Interviewer: A lone tyrosine is the only aromatic residue in this site, among aliphatic, polar and acidic neighbours. The target is a Rieske domain-containing protein: MFIALERLINLDEGYRRSFQVAGRSLLLLVVEGQPVLLENRCPHQGASLHDASLQGRVLRCARHGVEFDLRSGQALNAQCTGLSLLHTAYDGDRIGVDL

The starting binder is a nanobody: DVQLVESGGGLVQAGGSLGLSCAASGTRYVIYLMGWYRQAPGKQREMVATSAISGRITYADSAKGRFTISRDNAKNTVYLQMNSLKPEDTAVYYCNYVVLRKGVGEVSYWGQGTQVTVSS

Predicted starting complex, target first:
């Protein structure tokens, strides 16, 4: 089932928005022209990633400073699981997710 | 702004193969559509193949079964593999990237073109 999140025309560099979808909190980012969709939950201790800082493709959780590579989802400075990256889906002029 | 650089053109014998690539630099927008167009002398530019971000691919009738478009979104690069080339495929080939810009709509960017010549 496709669930639309955003119109493609709104996906400018630096885009960041959270969405509640089927009881899950998802975060949509645009970095270097690439959309990235992930669970809005730091794998370390579950903090929201909405306020995380972003340097290049490295997302740093605001709570404990754990850093993640947005391409792989892997943690860079901690021993924890990586980000839960989701595949983006598209329908017409919209980006979303298939759940 | 987005700058597009094509490569891979040249001279090839009929029946041969040629691979084109086009890389984009300076992109700050999600690229909605990537494509290849061609223009032979005295003719209008025509679509050869397009690849939408959705994964939808469209080919001109003249390209079906012989040409394959692919894209690598991480590298902002589009490719065209051309097999079973014919003299009528001789043209300048252009890559095209389409972004959606808020307040403007669709914005097209074009490469400089690369010559493909197919000898009999």
């Amino acid at each position: 089932m496709f669930i639309a999140l955003e119109r493609l025309i709104n996906l400018d560099e630096g885009y960041r928005r959270s969405f509640q979808v089927a009881g899950r909190s998802l975060l949509l980012l645009v970095v270097e022209g690439q959309p990235v969709l992930l669970e809005n939950r730091c794998p370390h201790q579950g903090a929201s990633l909405h306020d995380a800082s972003l340097q290049g493709r490295v997302l740093r959780c605001a709570r404990h400073g754990v850093e993640f590579d947005l391409r792989s989802g892997q943690a860079l400075n901690a021993q924890c699981t990586g980000l839960s990256l989701l595949h983006t889906a598209y329908d017409g002029d919209r980006i979303g997710v298939d759940l | 702004d987005v700058q597009l650089v094509e490569s891979g053109g040249g001279l090839v014998q009929a029946g041969g193969s040629l691979g084109l690539s086009c890389a984009a630099s300076g992109t700050r927008y999600v690229i909605y559509l990537m494509g290849w167009y061609r223009q032979a002398p005295g003719k209008q530019r025509e679509m050869v193949a397009t690849s939408a971000i959705s994964g939808r691919i469209t080919y001109a009738d003249s390209a079906k079964g012989r040409f394959t478009i692919s894209r690598d979104n991480a590298k902002n690069t589009v490719y065209l593999q051309m097999n079973s080339l014919k003299p009528e495929d001789t043209a300048v080939y252009y890559c095209n990237y389409v972004v959606l810009r808020k307040g403007v709509g669709e914005v097209s960017y074009w490469g400089q073109g690369t010559q493909v010549t197919v000898s009999s």

How should I read your answers?

Designer: Every structure and every shift in binding is a computed prediction, unconfirmed by measurement. Numbering runs sequentially along each chain rather than by an antibody scheme. Each design is compared with the parent sequence, the best so far.

Interviewer: Would p.Ile53Asn hurt how this binder sticks to the target?

Designer: Yes, it's predicted to hurt. Ile53 in CDR2 rests against that tyrosine, target Tyr90. With asparagine no reliable pose emerges, so lost hydrophobic packing is only an inference.

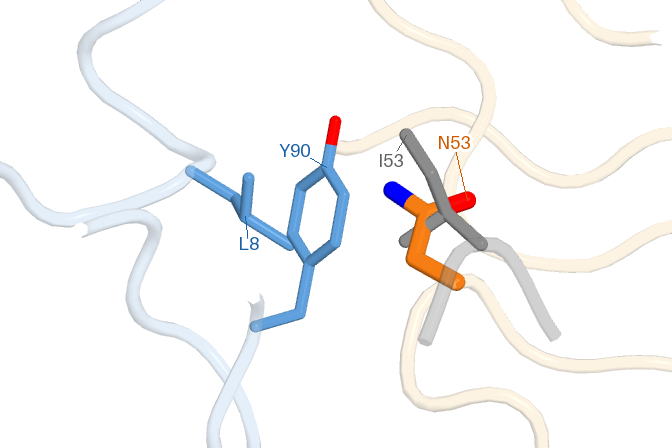
The p.Ile53Asn substitution, with the old side chain gray, the new one orange, and target Leu8 and Tyr90 blue. Throughout, dashed lines are the polar contacts of just the one model drawn; the discussion ignores those that don't recur across predictions.

Interviewer: Does p.Thr27Ile/p.Val30Ile still hold onto the target as well as before?

Designer: Yes, and it's predicted to hold better, so this becomes the parent sequence. In CDR1, residue 27 goes from grazing target Glu32 and Gly33 to having no steady partner. Binder Ile30 keeps target Leu11 and Pro35 but loses the target's own Val30, and binder Leu100 leaves target Leu8. These contacts don't explain the gain.

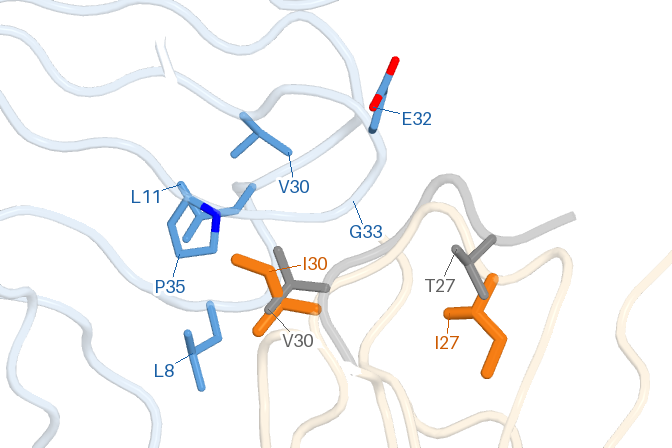
The p.Thr27Ile/p.Val30Ile pair with target Leu11, Glu32, Gly33 and Pro35.

Interviewer: I'm deciding whether to order p.Ser54Asn/p.Leu100Tyr. Better or worse?

Designer: Far worse; predicted binding drops sharply. In CDR2, residue 54 trades target Tyr90 for packing and a hydrogen bond at the Gly92 backbone. In CDR3, residue 100 still meets target Ile9, and Lys102 reaches target Asp12. This design alone can't assign blame.

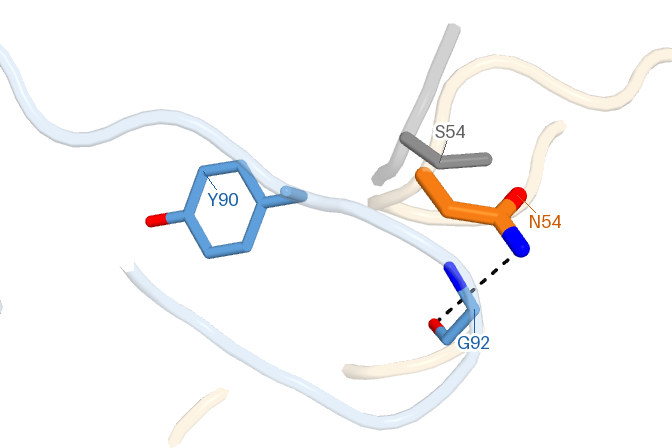
The p.Ser54Asn substitution beside target Tyr90 and Gly92.

Interviewer: Does p.Leu100Tyr alone hurt binding?

Designer: Yes, it's predicted to hurt badly, enough to account for the previous loss. The tyrosine keeps target Ile9 and adds Leu8, while binder Lys102 gains target Asp12 and binder Ser54 loses target Tyr90. The larger ring may fit this aliphatic patch less well than leucine.

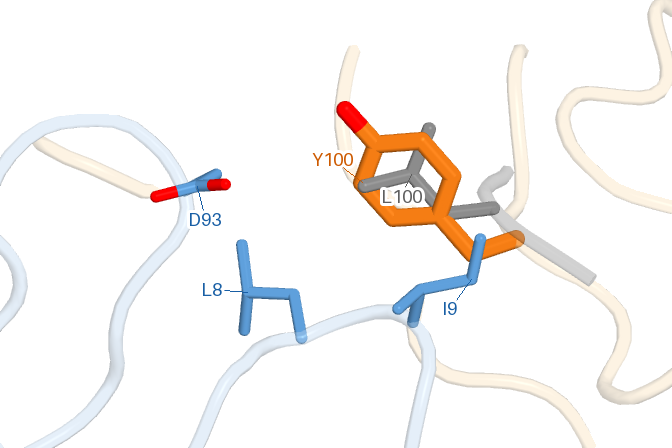
The p.Leu100Tyr substitution with target Leu8, Ile9 and Asp93.

Interviewer: Would p.Ser54Asp weaken the grip?

Designer: No, it's expected to help, actually, and it is carried forward. Serine meets only target Tyr90, whereas aspartate also lies against Asp91 and Gly92 and hydrogen-bonds to the Gly92 backbone. That fit apparently outweighs the nearby negative charge of target Asp91.

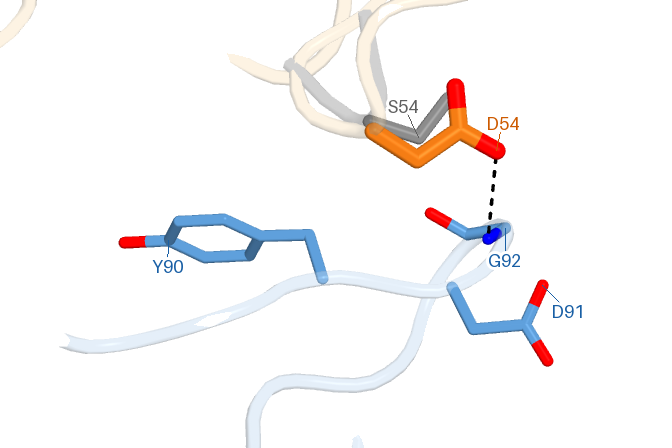
The p.Ser54Asp substitution beside target Tyr90, Asp91 and Gly92.

Interviewer: Does p.Ile27Leu/p.Asp54Glu hold on as well?

Designer: No, it's predicted to hold less well. Either residue at binder position 27 just brushes target Gly33. Binder Glu54 keeps only target Tyr90, losing the hydrogen bond, and binder Tyr32 leaves target Asp93. Glutamate may be too long, though its effect isn't isolated.

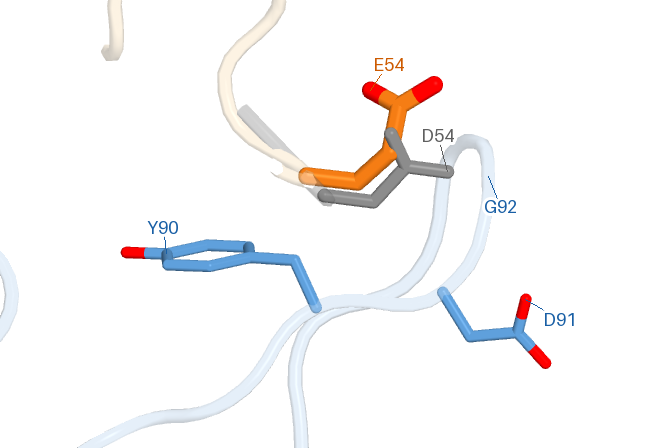
The p.Asp54Glu substitution with target Tyr90, Asp91 and Gly92.

Interviewer: If I order p.Ile30Leu/p.Lys102Val, is that better or worse than the parent sequence?

Designer: Much worse, by prediction. Binder Ile30 currently touches target Leu8, Leu11, Gln34 and Pro35, and leucine loses Gln34. In CDR3, Lys102 skims target Ile9 and Asn10, while valine sits against Asn10 and Asp12. The pose shifts: binder Ile31 gains a backbone hydrogen bond with target Gly33, but binder Arg28 loses its salt bridge to target Glu13. Either substitution could be responsible.

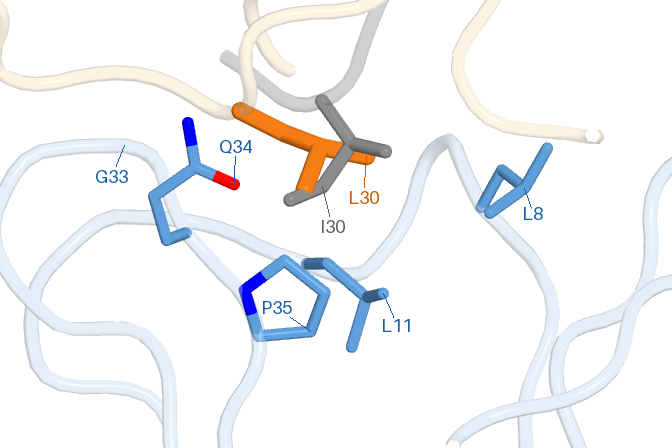
The p.Ile30Leu substitution among target Leu8, Leu11, Gln34 and Pro35.

Interviewer: Does p.Ile30Val/p.Asp54Ser hurt binding?

Designer: Yes, modelled binding falls. Binder Val30 reaches only target Leu11 and Pro35. Binder Ser54 keeps target Tyr90 but gives up Asp91 and Gly92, hydrogen bond included, and binder Tyr32 loses target Asp93.

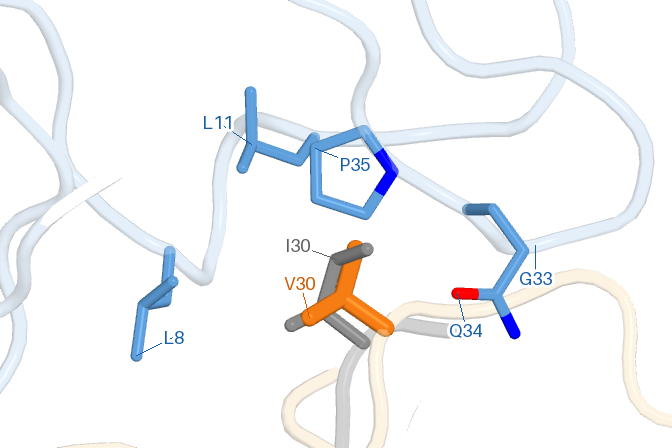
The p.Ile30Val substitution among target Leu8, Leu11, Gln34 and Pro35.

Interviewer: Would p.Ile30Asn hurt how it sticks?

Designer: Yes, it's predicted to hurt greatly. Isoleucine occupies a mostly nonpolar patch, where a polar amide would plausibly shed water for little return. The variant has no dependable pose to check that against.

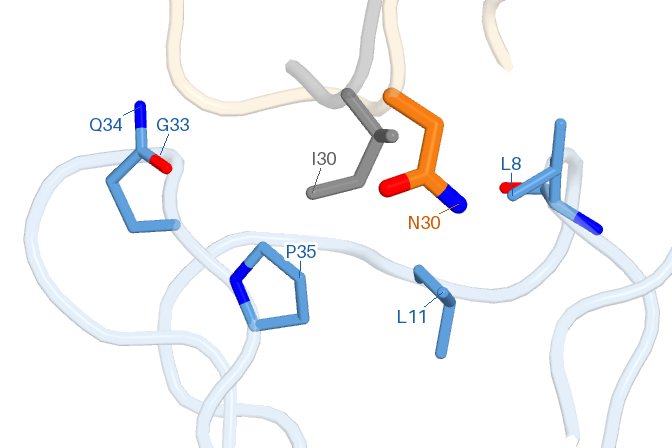
The p.Ile30Asn variant laid onto the parent's pose, with target Leu8, Leu11 and Pro35.

Interviewer: Does p.Asp54Arg/p.Arg56Lys hold on as well as before?

Designer: No, its predicted hold is far weaker. In the parent's CDR2, Asp54 bonds to target Gly92 and Arg56 forms a salt bridge with target Asp91. Both interactions may be disrupted, but the variant can't be placed with confidence.

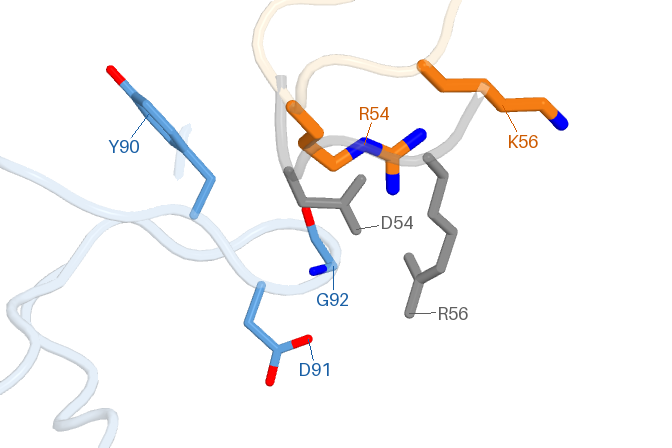
The p.Asp54Arg/p.Arg56Lys pair with target Tyr90, Asp91 and Gly92.

Interviewer: Suppose I order p.Ile30Val by itself. Better or worse?

Designer: Neither; it's predicted to be about the same, and the parent sequence stays. Valine keeps target Leu11 and Pro35 and loses Leu8 and Gln34 at no evident cost. That points to p.Asp54Ser as the harmful half of their earlier pairing.

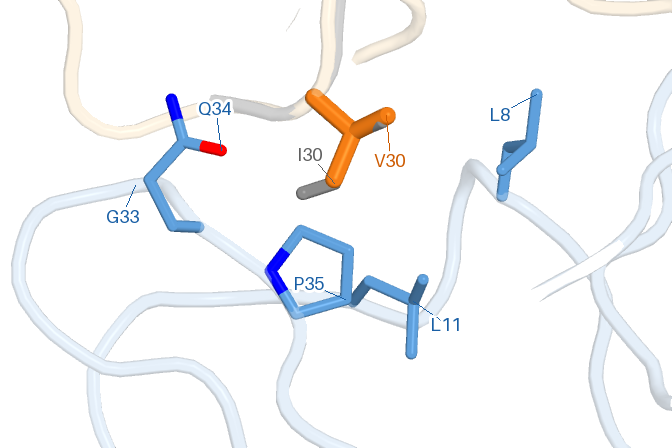
The p.Ile30Val substitution beside target Leu8, Leu11, Gln34 and Pro35.

Interviewer: Does p.Tyr29Arg/p.Lys102Arg hurt binding?

Designer: No, it's predicted to help greatly, making this the parent sequence. Tyr29 in CDR1 hardly reaches target Asp12 and Gly33. Arginine forms a salt bridge with target Asp12 and hydrogen-bonds to the backbone of helical Leu8 and Ile9, jobs that suit its long reach and charged tip. Binder residue 102 goes from glancing contact to a hydrogen bond with target Asn10, though binder Ile30 loses target Leu11. The credit belongs to the pair.

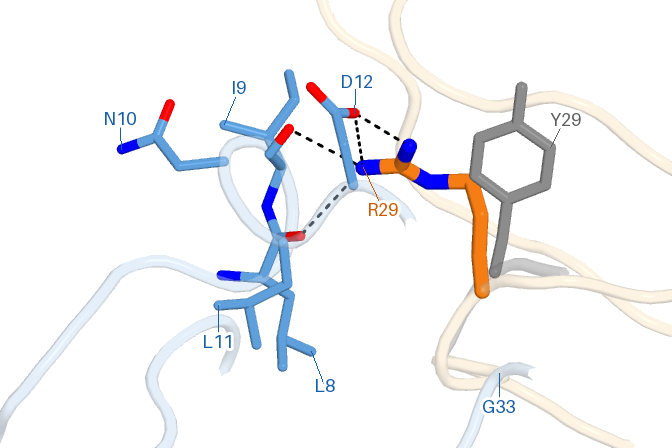
The p.Tyr29Arg substitution with target Leu8, Ile9, Asn10 and Asp12.

Interviewer: Would p.Leu100Val loosen the binder?

Designer: Yes, that's the prediction. Both side chains touch target Ile9, but binder Tyr32 loses target Asp93. With larger tyrosine also unfavorable, leucine's size and shape seem to matter.

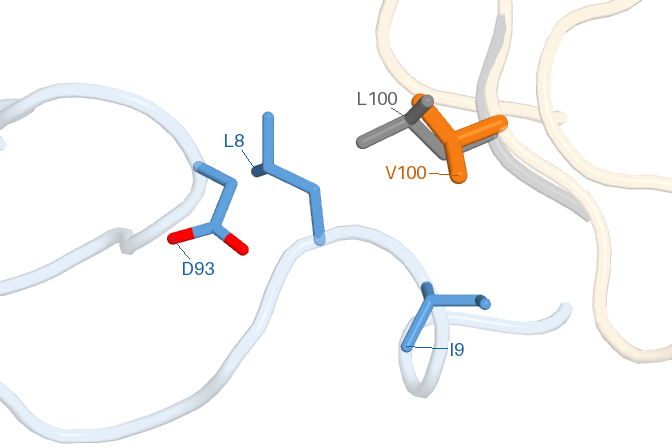
The p.Leu100Val substitution beside target Leu8, Ile9 and Asp93.

Interviewer: Does p.Arg28Ser/p.Arg29Leu still hold on as well?

Designer: No, its computed hold is much weaker. CDR1 loses its salt bridges to target Glu13 and Asp12 and its bonds to the helix backbone, leaving both positions in faint contact. Binder Arg102 switches from target Asn10 to a salt bridge with Asp12, apparently too little to compensate.

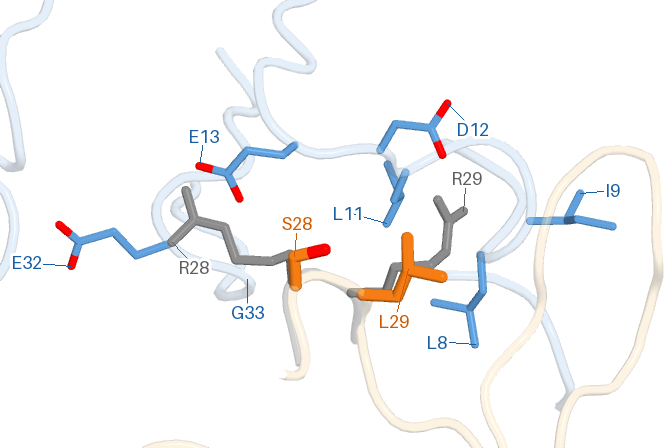
The p.Arg28Ser/p.Arg29Leu pair with target Leu8, Ile9, Asp12 and Glu13.

Interviewer: I'm considering ordering p.Ile53Asn/p.Leu100Lys. Better or worse?

Designer: Worse; predicted binding drops steeply. Binder residue 53 still meets target Tyr90, and residue 100 keeps target Ile9 while adding Asp93. Binder Ile30 gains target Tyr90, but binder Tyr32 and Asp54 lose packing against target Asp93 and Gly92, respectively. Making two hydrophobic contacts polar is a plausible cause, with their shares unknown.

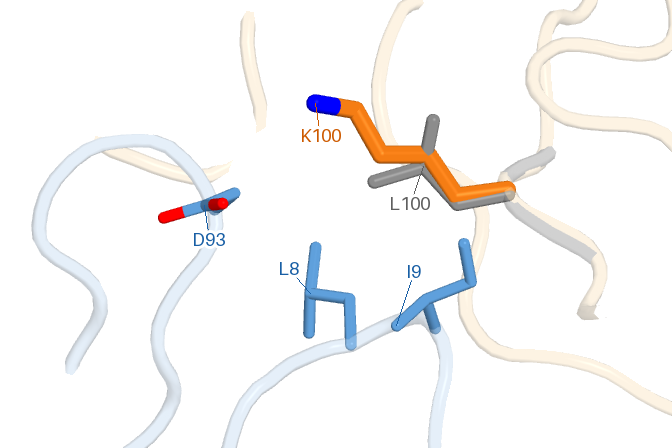
The p.Leu100Lys substitution with target Leu8, Ile9 and Asp93.

Interviewer: Does p.Arg29Leu alone hurt binding?

Designer: Yes, the predicted loss is large. Leucine merely grazes target Leu11, Asp12 and Gly33, and its side chain can't make arginine's salt bridge or hydrogen bonds. Binder Arg102 picks up target Asp12 and binder Ile30 regains target Leu11, yet neither rescues it, so Arg29 matters in its own right.

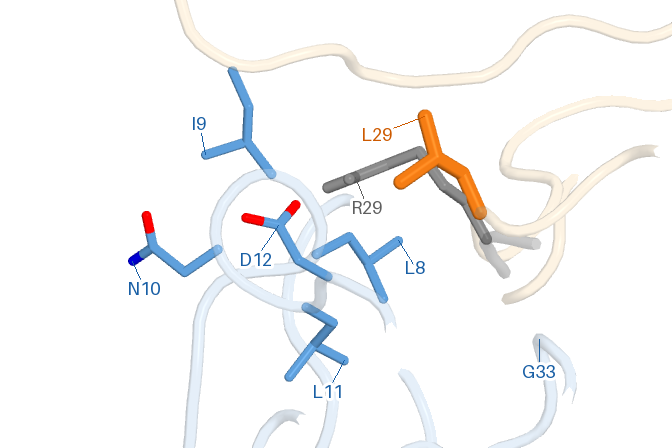
The p.Arg29Leu substitution beside target Leu8, Ile9, Leu11 and Asp12.

Interviewer: Would p.Ile27Gln/p.Arg101Tyr hurt how it sticks?

Designer: Yes, it's expected to hurt. Before and after, CDR1 residue 27 only skims target Glu32 and Gly33, as CDR3 residue 101 does target Ile9. Binder Ile30 even regains target Leu11, so the contacts leave this loss unexplained.

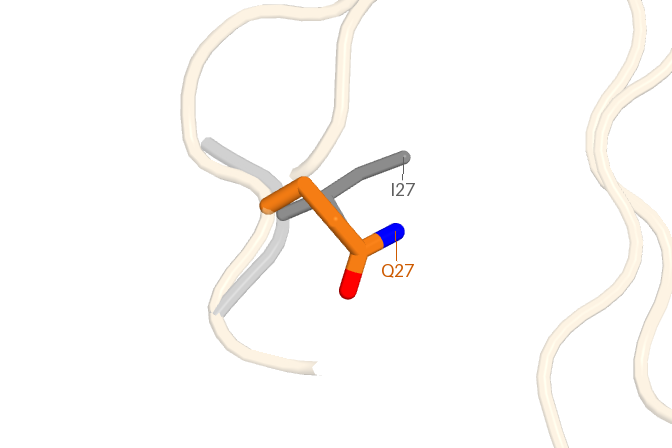
The p.Ile27Gln substitution, with no target residue near enough to draw.

Interviewer: Which design comes out best overall?

Designer: The one carrying p.Thr27Ile/p.Tyr29Arg/p.Val30Ile/p.Ser54Asp/p.Lys102Arg, which has a confidently modelled interface and is predicted to bind far better than the start: DVQLVESGGGLVQAGGSLGLSCAASGIRRIIYLMGWYRQAPGKQREMVATSAIDGRITYADSAKGRFTISRDNAKNTVYLQMNSLKPEDTAVYYCNYVVLRRGVGEVSYWGQGTQVTVSS

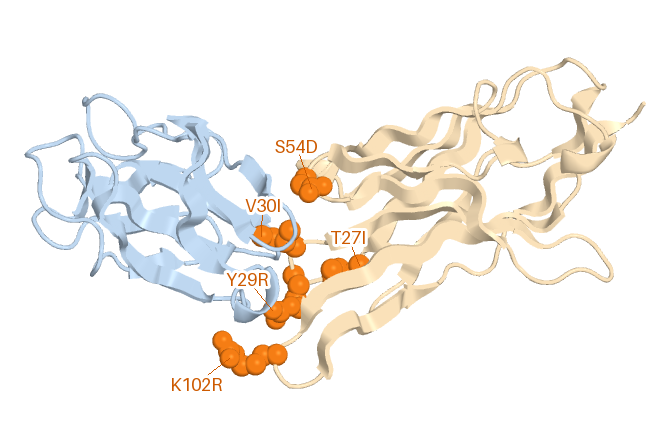
The whole final complex, with the target pale blue, the binder pale orange and the substituted side chains as orange spheres.

Interviewer: So what does this target want from a binder?

Designer: In CDR1, the predictions favor arginine at 29, engaging target Asp12 and the helix backbone. Binder Arg28 pairs with target Glu13, though its contribution isn't isolated. Binder position 30 suits isoleucine or valine against target Pro35.

In CDR2, they favor isoleucine at 53 on target Tyr90 and a short aspartate at 54 for the target's Gly92 backbone. In CDR3, they favor leucine at 100 on target Ile9. Binder Ile27 and Arg102 arrive in favorable pairs, without separate evidence. Binder Tyr32 lies against target Leu8 and Asp93, and framework Asn73 and Asn76 hydrogen-bond to target Gln34, but none of these three is varied.

The predictions argue against asparagine at binder positions 30 or 53, leucine at 29, and tyrosine or valine at 100. Leucine at 30, longer side chains at 54 and lysine at 100 also look risky, though they appear only in combinations.